# Reading an antibody interface with a PqqD family protein

The target is a PqqD family protein from an Acidobacteriota bacterium: MIAITPATVLRRRSDVRYRRIEGEAVVLRQSAAEVLVLNEVGASVLDLADGERSVGEWIDALAEEYEGNSITLARDVLAFAAELAEAGLLEPVAGRSEP

The starting binder is an antibody Fv: VH: EVQLVESGGGLIQPGGSLRLSCAASGLFDIQVNKSWVRQAPGKGLEWVSVIYVGGDTYYADSVKGRFTISRDNSKNTLYLQMNSLRAEDTAVYYCARSLFSLISWGQGTLVTVSS VL: DIQMTQSPSSLSASVGDRVTITCQASQDISSKLNWYQQKPGKAPKLLIYDATTLKTGVPSRFSGSGSGTDFTFTISSLQPEDIATYYCQQLYSSEHTFGQGTRLEIK

Predicted structure:
């Protein structure tokens, strides 16, 4: 499995549905029939996971909205992206993480 | 990585009460099904209770009516209220996230019920 | 309630051996079964979820198979660091019951 880096491009998997409710995201994995809820900043990551933006671009976008330590934010976003990929919510886009 | 940290264990007499806490930290909160699992000294793992994302709760027969699982999503904290404690409740209590691919465990907190 | 019967309860094997542990559910649980490794004094560690899926970072010598009621956990070539107790757990029903555990020792 390719490690998640700022250059990695991820998209939501096709069997994932989600709906924003008051900033949070209620997420359904149809293949697993399981529900989870992401807080507002996690929901923003789902919005950004469009198969076009890199994780580095997510970090930049979130830094503008969620004022904080940029090193800590980058580490947290990378770890979260890896966790969502493990959970089957996100997948890498083939050939998109190469410079 | 989400870290789960249990607290609230200790030595208590039979009939007493304790409240266990399990805190998760981090910028990203993932509300998933959460469980308490216990292990008596030298014994196997025993599922105790689960709270589902939707709020439904379930309990093992051995604790039903005495233990209550709850959560505070604003603090990203899971609780286990344990009442009418018995010697057989002596165990290390772990909290865990109970979604398939997101399973993670805390390090456990020891509850000893003894006169 | 769903009962999980794990076999054997203990097992001794040599480094390099293939090790097989089984878990039988009292009813069909589809593929809703996890396998855990627990070393003394430590929290359990998830190895395999959804019966067959290896958790990221777990060595490929570990594998799981089965669905329905009969499940198998395999270590293809036993290593010294694999000494532990292994548990199955069903998550099909609302009560997430465990098997009794299998203590694995090296000869």
């Amino acid at each position: 499995m390719i490690a998640i880096t700022p250059a990695t491009v991820l998209r939501r998997r096709s069997d994932v549905r989600y709906r924003r409710i008051e900033g949070e995201a209620v997420v359904l994995r149809q293949s697993a029939a399981e529900v989870l809820v992401l807080n507002e900043v996690g929901a923003s990551v789902l919005d950004l996971a469009d198969g076009e933006r890199s994780v580095g671009e997510w970090i930049d976008a979130l830094a503008e909205e969620y004022e904080g330590n940029s090193i800590t934010l980058a580490r947290d976003v990378l770890a979260f992206a890896a966790e969502l990929a493990e959970a089957g919510l996100l997948e890498p886009v083939a050939g998109r993480s190469e410079p | 990585e989400v870290q789960l940290v249990e607290s609230g264990g200790g030595l208590i007499q039979p009939g007493g009460s304790l409240r266990l806490s399990c805190a998760a930290s981090g910028l990203f909160d993932i509300q998933v099904n959460k469980s308490w699992v216990r292990q008596a000294p030298g014994k196997g793992l025993e599922w105790v209770s689960v709270i589902y994302v939707g709020g439904d709760t379930y309990y093992a027969d051995s604790v039903k009516g005495r233990f209550t699982i709850s959560r505070d999503n604003s603090k990203n904290t899971l609780y286990l209220q344990m009442n009418s404690l018995r010697a057989e409740d002596t165990a290390v209590y772990y909290c865990a996230r109970s979604l398939f691919s997101l399973i993670s465990w805390g390090q456990g907190t020891l509850v000893t019920v003894s006169s | 309630d769903i009962q999980m019967t794990q076999s054997p309860s203990s097992l001794s094997a040599s480094v390099g051996d293939r090790v097989t542990i089984t878990c039988q559910a009292s009813q069909d649980i589809s593929s809703k079964l996890n396998w855990y490794q627990q070393k003394p004094g430590k929290a359990p560690k998830l190895l395999i979820y959804d019966a067959t899926t290896l958790k990221t970072g777990v060595p490929s010598r570990f594998s799981g198979s089965g669905s329905g009621t009969d499940f198998t956990f395999t270590i293809s070539s036993l290593q010294p660091e694999d000494i532990a107790t292994y548990y199955c757990q069903q998550l099909y029903s609302s009560e997430h019951t465990f098997g009794q555990g299998t203590r694995l020792e090296i000869k």

Binder residues carry H: for the heavy chain or L: for the light chain, and target residues have no prefix. Numbering is sequential along each chain.

The site includes a strand (Leu36 to Leu38), the flanking loop residues Glu34 and Asn39, and helical surfaces bearing Val41, Phe80, Glu83 and Glu86. CDR-H1 runs along the strand and meets the helices, while CDR-H3 reaches Glu34, Glu83 and Ala87. The light chain contacts Met1 and Glu86.

Every structure and outcome here is computed, with a prediction rather than an assay deciding each verdict. Each candidate is compared with the baseline, the best design so far, which begins as the starting binder.

## H:Phe28Pro

Problem: Is the H:Phe28Pro candidate's predicted binding stronger or weaker?

Solution: Much weaker. In CDR-H1, H:Phe28 rests against Val41, Gly42, Val45, Asp76, Val77 and Phe80, a largely nonpolar patch. With proline, no reliable pose emerges, so losing the large ring and constraining the backbone are only possible explanations.

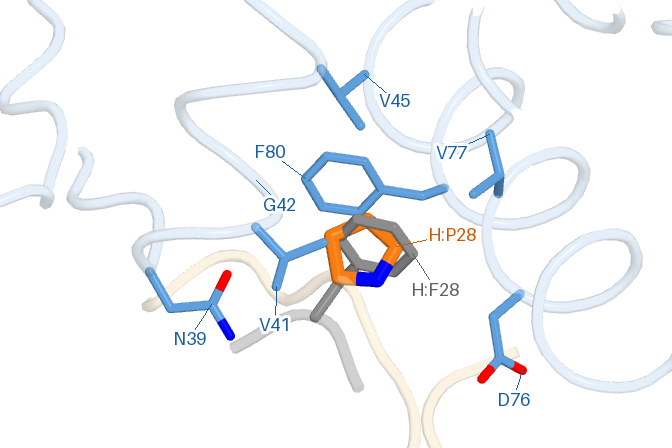
H:Phe28Pro near Val41, Val77 and Phe80, with the old side chain gray, the new one orange and target residues blue. Only one of the repeated predictions is pictured each time, with dashes for its possible hydrogen bonds; the text counts only contacts that most of the models share.

## H:Phe100Val

Problem: Does H:Phe100Val strengthen the binder's modelled hold on the target?

Solution: No, it stays roughly where it was. H:Phe100 in CDR-H3 leans on Glu34, which the shorter valine only grazes. That contact seems to contribute little in this baseline.

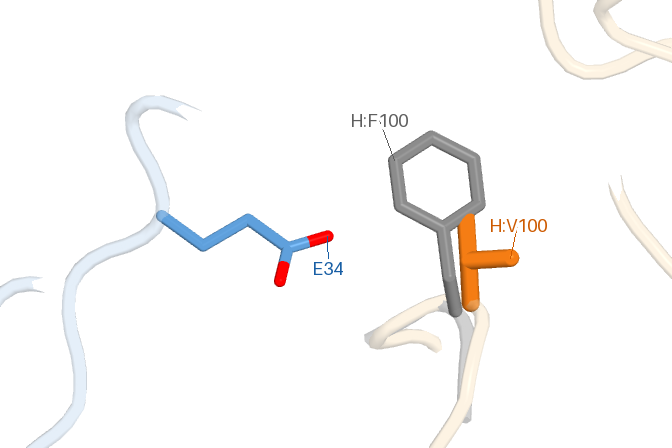
H:Phe100Val beside Glu34.

## H:Phe28Asp

Problem: How would you describe the impact of H:Phe28Asp on predicted binding?

Solution: Strongly negative, most likely. Aspartate leaves the patch that phenylalanine fills and only brushes Asn39, while H:Leu27 loses its backbone hydrogen bond to Asn39. A carboxylate is probably unwelcome among nonpolar residues and beside the like-charged Asp76.

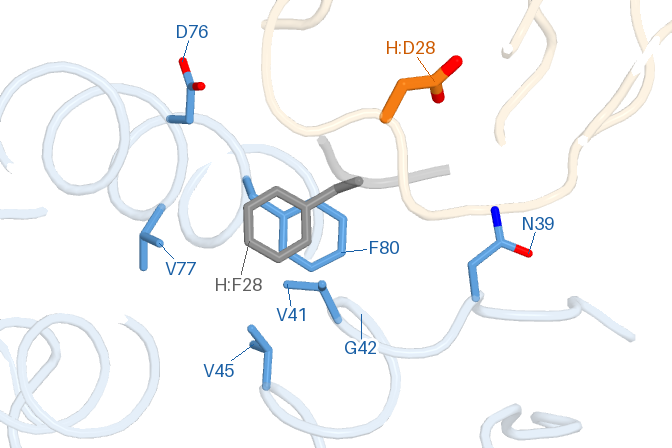
H:Phe28Asp with Asn39, Val41, Asp76 and Phe80.

## H:Phe28Met

Problem: Would H:Phe28Met make a stronger or a weaker candidate in the prediction?

Solution: Weaker, it seems. Methionine touches the same target residues as phenylalanine, so contacts alone do not explain the drop. Its flexible chain may fit the patch less snugly.

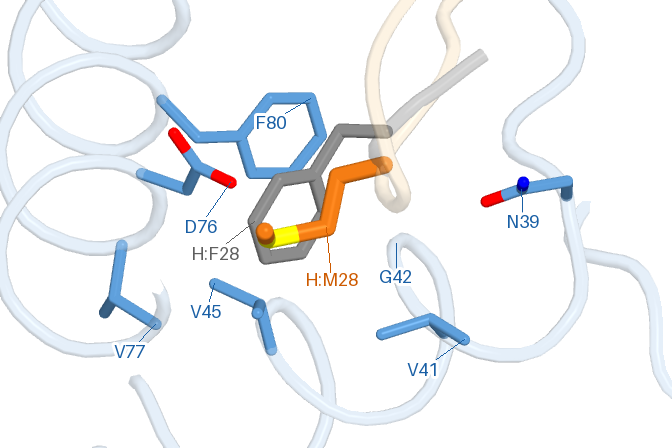
H:Phe28Met with Val41, Val45, Val77 and Phe80.

## H:Phe28His

Problem: Which word fits computed binding after H:Phe28His, stronger or weaker?

Solution: Weaker, by a wide margin. Histidine retains only Asp76 and Phe80 from the old patch, and the backbone bond between H:Asp29 and Asn39 disappears. A polar ring appears to be a poor substitute for a nonpolar one.

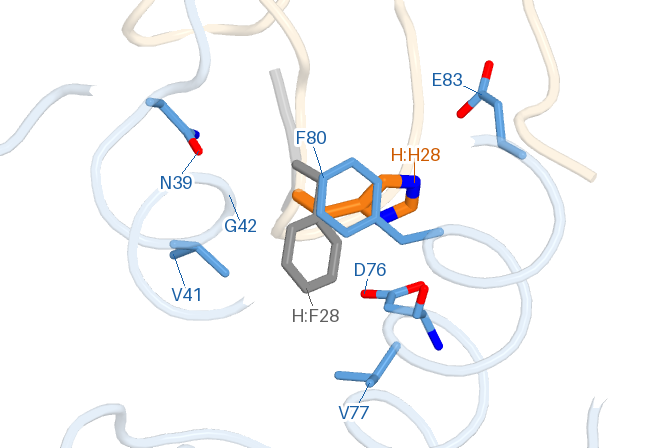
H:Phe28His with Asn39, Asp76 and Phe80.

## L:Lys32Ser

Problem: Is L:Lys32Ser predicted to tighten the binder's grip?

Solution: No, the grip is about the same. Neither residue at this CDR-L1 position makes lasting contact with the target, which may explain the tolerance. Some heavy-chain contacts shift without net effect.

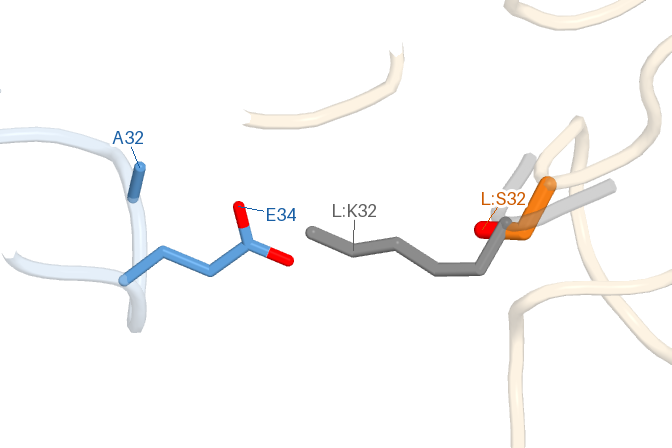
L:Lys32Ser with the target's Ala32 and Glu34.

## H:Phe100Ile

Problem: What impact does H:Phe100Ile have on modelled binding?

Solution: Negligible, most likely. Isoleucine keeps the Glu34 contact and adds Ala87. As with valine, another nonpolar side chain serves about equally well here.

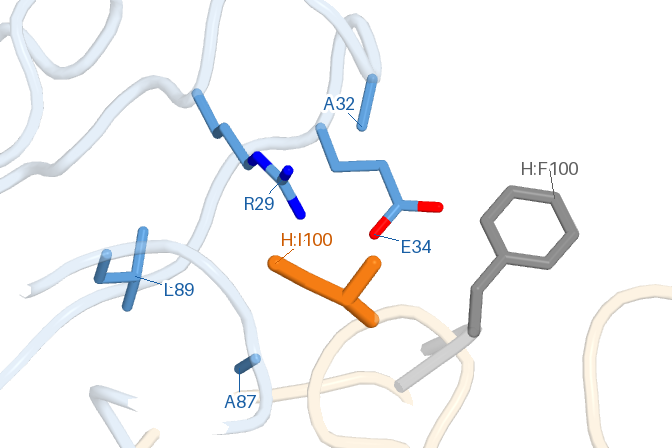
H:Phe100Ile with Glu34 and Ala87.

## H:Leu102Ser

Problem: Should H:Leu102Ser give stronger or weaker predicted binding?

Solution: Neither; it seems equivalent. This CDR-H3 leucine lies against Glu83 and Ala87, whereas serine just skims Glu86. H:Leu99 moves from Glu34 onto the vacated residues and H:Phe100 reaches Leu36, perhaps compensating.

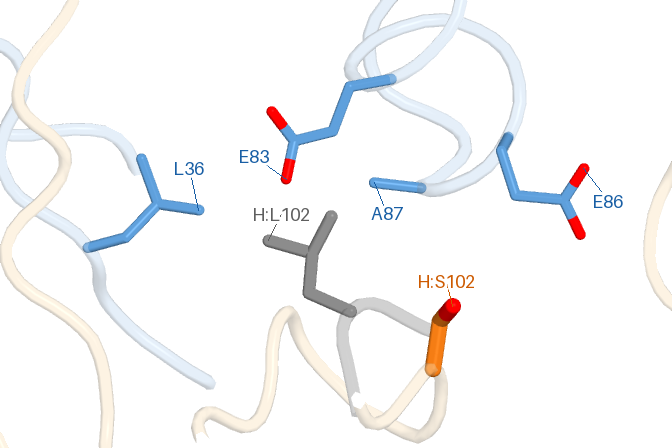
H:Leu102Ser with Glu83, Glu86 and Ala87.

## H:Val32Pro

Problem: Is computed binding stronger or weaker with H:Val32Pro?

Solution: Weaker. Valine and proline both make only glancing contact with Leu36, so that contact offers no explanation. Proline may strain CDR-H1 right beside H:Gln31, whose backbone pairs with Val37.

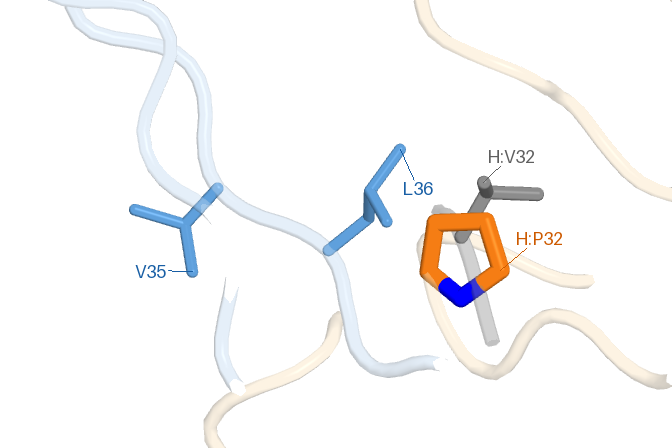
H:Val32Pro beside Val35 and Leu36.

## H:Phe28Val

Problem: Does H:Phe28Val strengthen the predicted hold?

Solution: No, it stays about level. Valine keeps only Val41 and Phe80, while H:Leu27 gains contact with Leu73 and a backbone hydrogen bond to Asp76. That adjustment may offset the smaller side chain. Since methionine keeps more contacts yet fares worse, coverage alone does not decide this position.

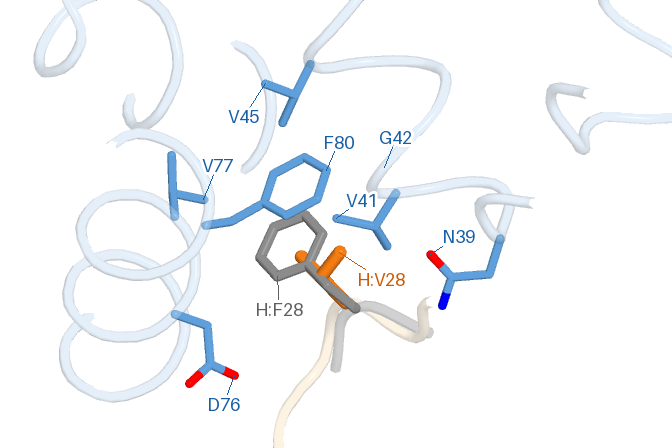
H:Phe28Val with Val41, Asp76 and Phe80.

## H:Leu99Arg

Problem: How would you describe the computed effect of H:Leu99Arg?

Solution: Negative, most likely. This CDR-H3 leucine touches Glu34, but arginine settles against Ala87 and forms no salt bridge despite the nearby glutamates. A bulky charge without a partner is plausibly a liability.

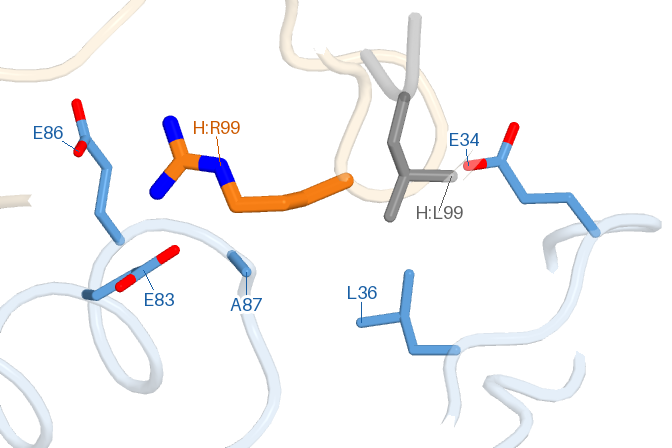
H:Leu99Arg with Glu34, Glu83 and Ala87.

## H:Ser101Phe

Problem: Would the H:Ser101Phe candidate be predicted to bind more strongly or more weakly?

Solution: Neither; it seems on a par. This CDR-H3 serine lightly brushes Arg29, Glu86 and Ala87, and phenylalanine finds no stable contact. The added bulk apparently goes unused.

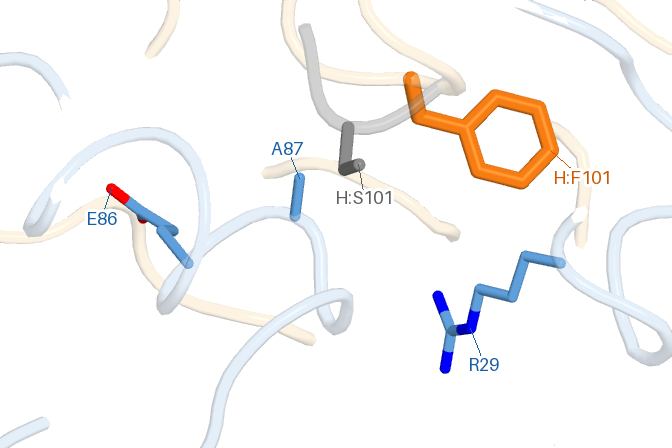
H:Ser101Phe with Arg29, Glu86 and Ala87.

## L:Tyr49Met

Problem: Stronger or weaker: which describes modelled binding with L:Tyr49Met?

Solution: Weaker. This framework tyrosine hydrogen-bonds to Glu86, whereas methionine has no hydroxyl and loses touch with the target. The missing bond is the likely cost.

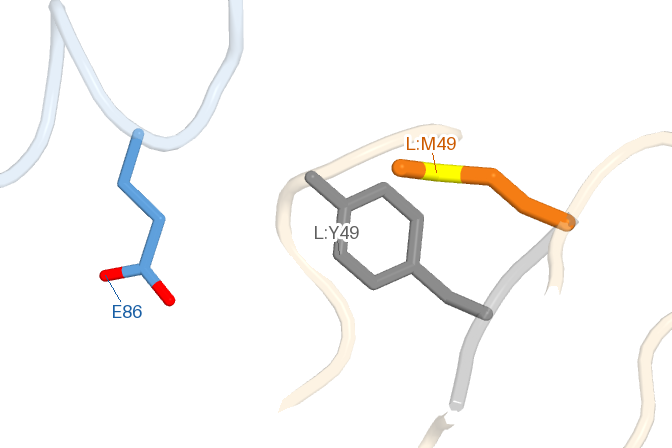
L:Tyr49Met beside Glu86.

## H:Asp29Tyr

Problem: Is H:Asp29Tyr expected to strengthen binding?

Solution: No, it remains much the same. Both residues at this CDR-H1 position lie against Asn39 and pair with it backbone to backbone. That bond needs no particular side chain, which probably explains the tolerance.

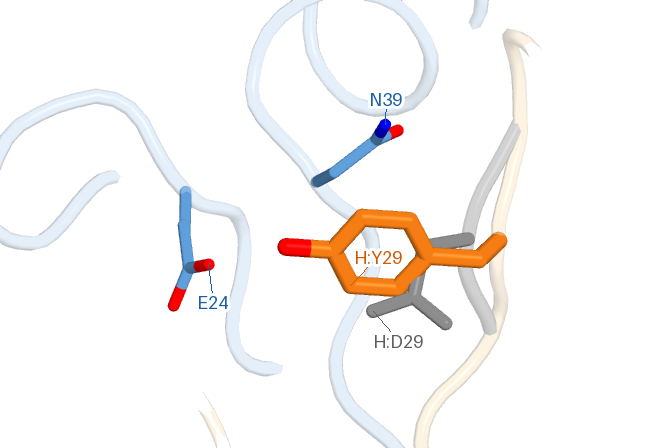
H:Asp29Tyr with Glu24 and Asn39.

## H:Ser98Lys

Problem: What is the impact of H:Ser98Lys on predicted binding?

Solution: Positive, most likely. This CDR-H3 serine has no lasting target contact, but lysine reaches Glu34 and forms a salt bridge. H:Leu99 shifts toward Glu83 and Ala87, and H:Phe100 meets Leu36. Those shifts also occur in candidates that do not improve, so the charge pair is the likelier cause. This candidate becomes the baseline.

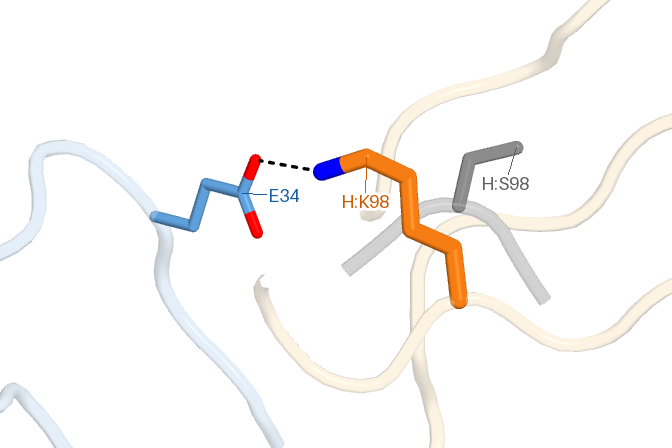
H:Ser98Lys beside Glu34.

## H:Asp29Lys

Problem: Would adding H:Asp29Lys make a stronger or a weaker candidate in the model?

Solution: Stronger, it seems. Lysine preserves aspartate's backbone pairing with Asn39 and adds another hydrogen bond to it from the binder's backbone. H:Val32 also settles against Leu36. No salt bridge appears, though positive charge may suit this acidic site. The edit joins H:Ser98Lys in the baseline.

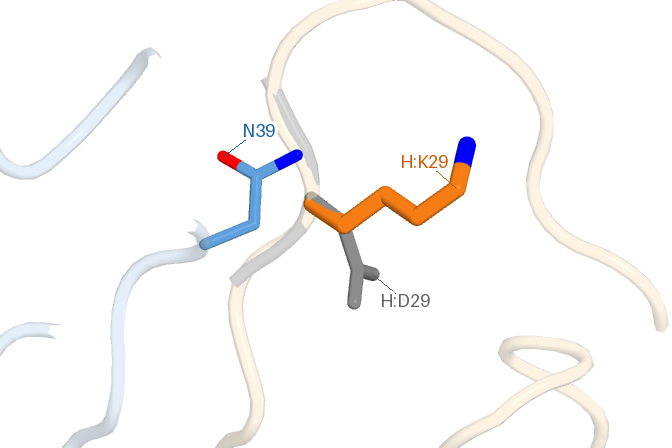
H:Asp29Lys beside Asn39.

## H:Lys29Glu

Problem: Is predicted binding stronger or weaker after H:Lys29Glu?

Solution: Weaker. Glutamate keeps the backbone pairing with Asn39 but loses the additional hydrogen bond. With aspartate and tyrosine comparable earlier, the pattern suggests a benefit from lysine more than a penalty for acids. H:Lys29 stays.

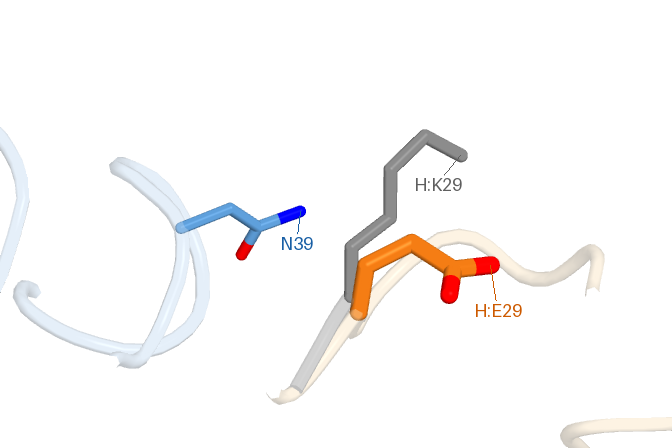
H:Lys29Glu beside Asn39.

## H:Val32Ala

Problem: Does H:Val32Ala strengthen the computed hold on the target?

Solution: Yes, it does. Valine sits against Leu36 in this baseline and alanine scarcely reaches it, but H:Phe100 gains a backbone hydrogen bond to Glu34. The smaller residue may let the loops settle without proline's backbone restriction. The edit enters the baseline.

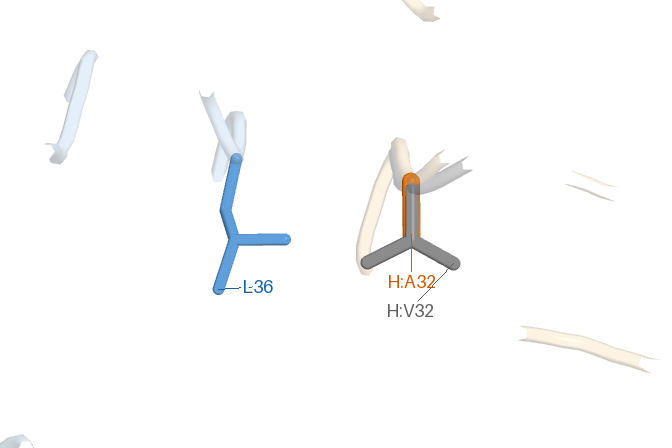
H:Val32Ala beside Leu36.

## What this target wants from a binder

The best design combines H:Ser98Lys, H:Asp29Lys and H:Val32Ala. It is predicted to bind far better than the starting binder, with a confidently modelled interface.

Its sequence is: VH: EVQLVESGGGLIQPGGSLRLSCAASGLFKIQANKSWVRQAPGKGLEWVSVIYVGGDTYYADSVKGRFTISRDNSKNTLYLQMNSLRAEDTAVYYCARKLFSLISWGQGTLVTVSS VL: DIQMTQSPSSLSASVGDRVTITCQASQDISSKLNWYQQKPGKAPKLLIYDATTLKTGVPSRFSGSGSGTDFTFTISSLQPEDIATYYCQQLYSSEHTFGQGTRLEIK

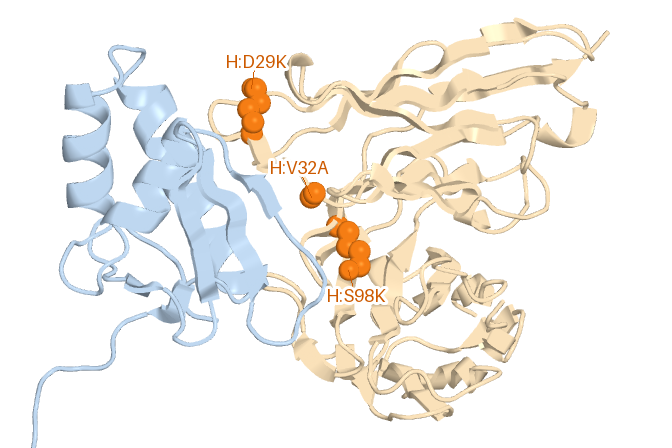
The final complex, with the target pale blue, the binder pale orange and side chains that differ from the start as orange spheres.

In CDR-H1, the predictions favor a nonpolar, fairly rigid side chain at H:28, against Val41 and Phe80: phenylalanine or valine. They also favor lysine at H:29 and a small alanine at H:32. Backbone bonds to Val37 and Asn39 run along this loop, and H:Ile30, though never edited, covers Leu36, Leu38 and Phe80.

Around the glutamates, the predictions favor well-placed polar partners: H:Lys98 for Glu34 and L:Tyr49 for Glu86. The unedited H:Arg97 and L:Thr56 also bond to Glu83 and Glu86, respectively. Positions H:100 to H:102 and L:32 tolerate the edits tried on the starting binder, although H:Phe100 makes broader contacts in the final model, including Leu36, Ala87 and Leu89.

The predictions disfavor proline, aspartate, histidine and methionine at H:28, proline at H:32, glutamate replacing H:Lys29 and methionine replacing L:Tyr49. They also disfavor arginine at H:99, a reminder that an acidic surface does not reward positive charge at every position.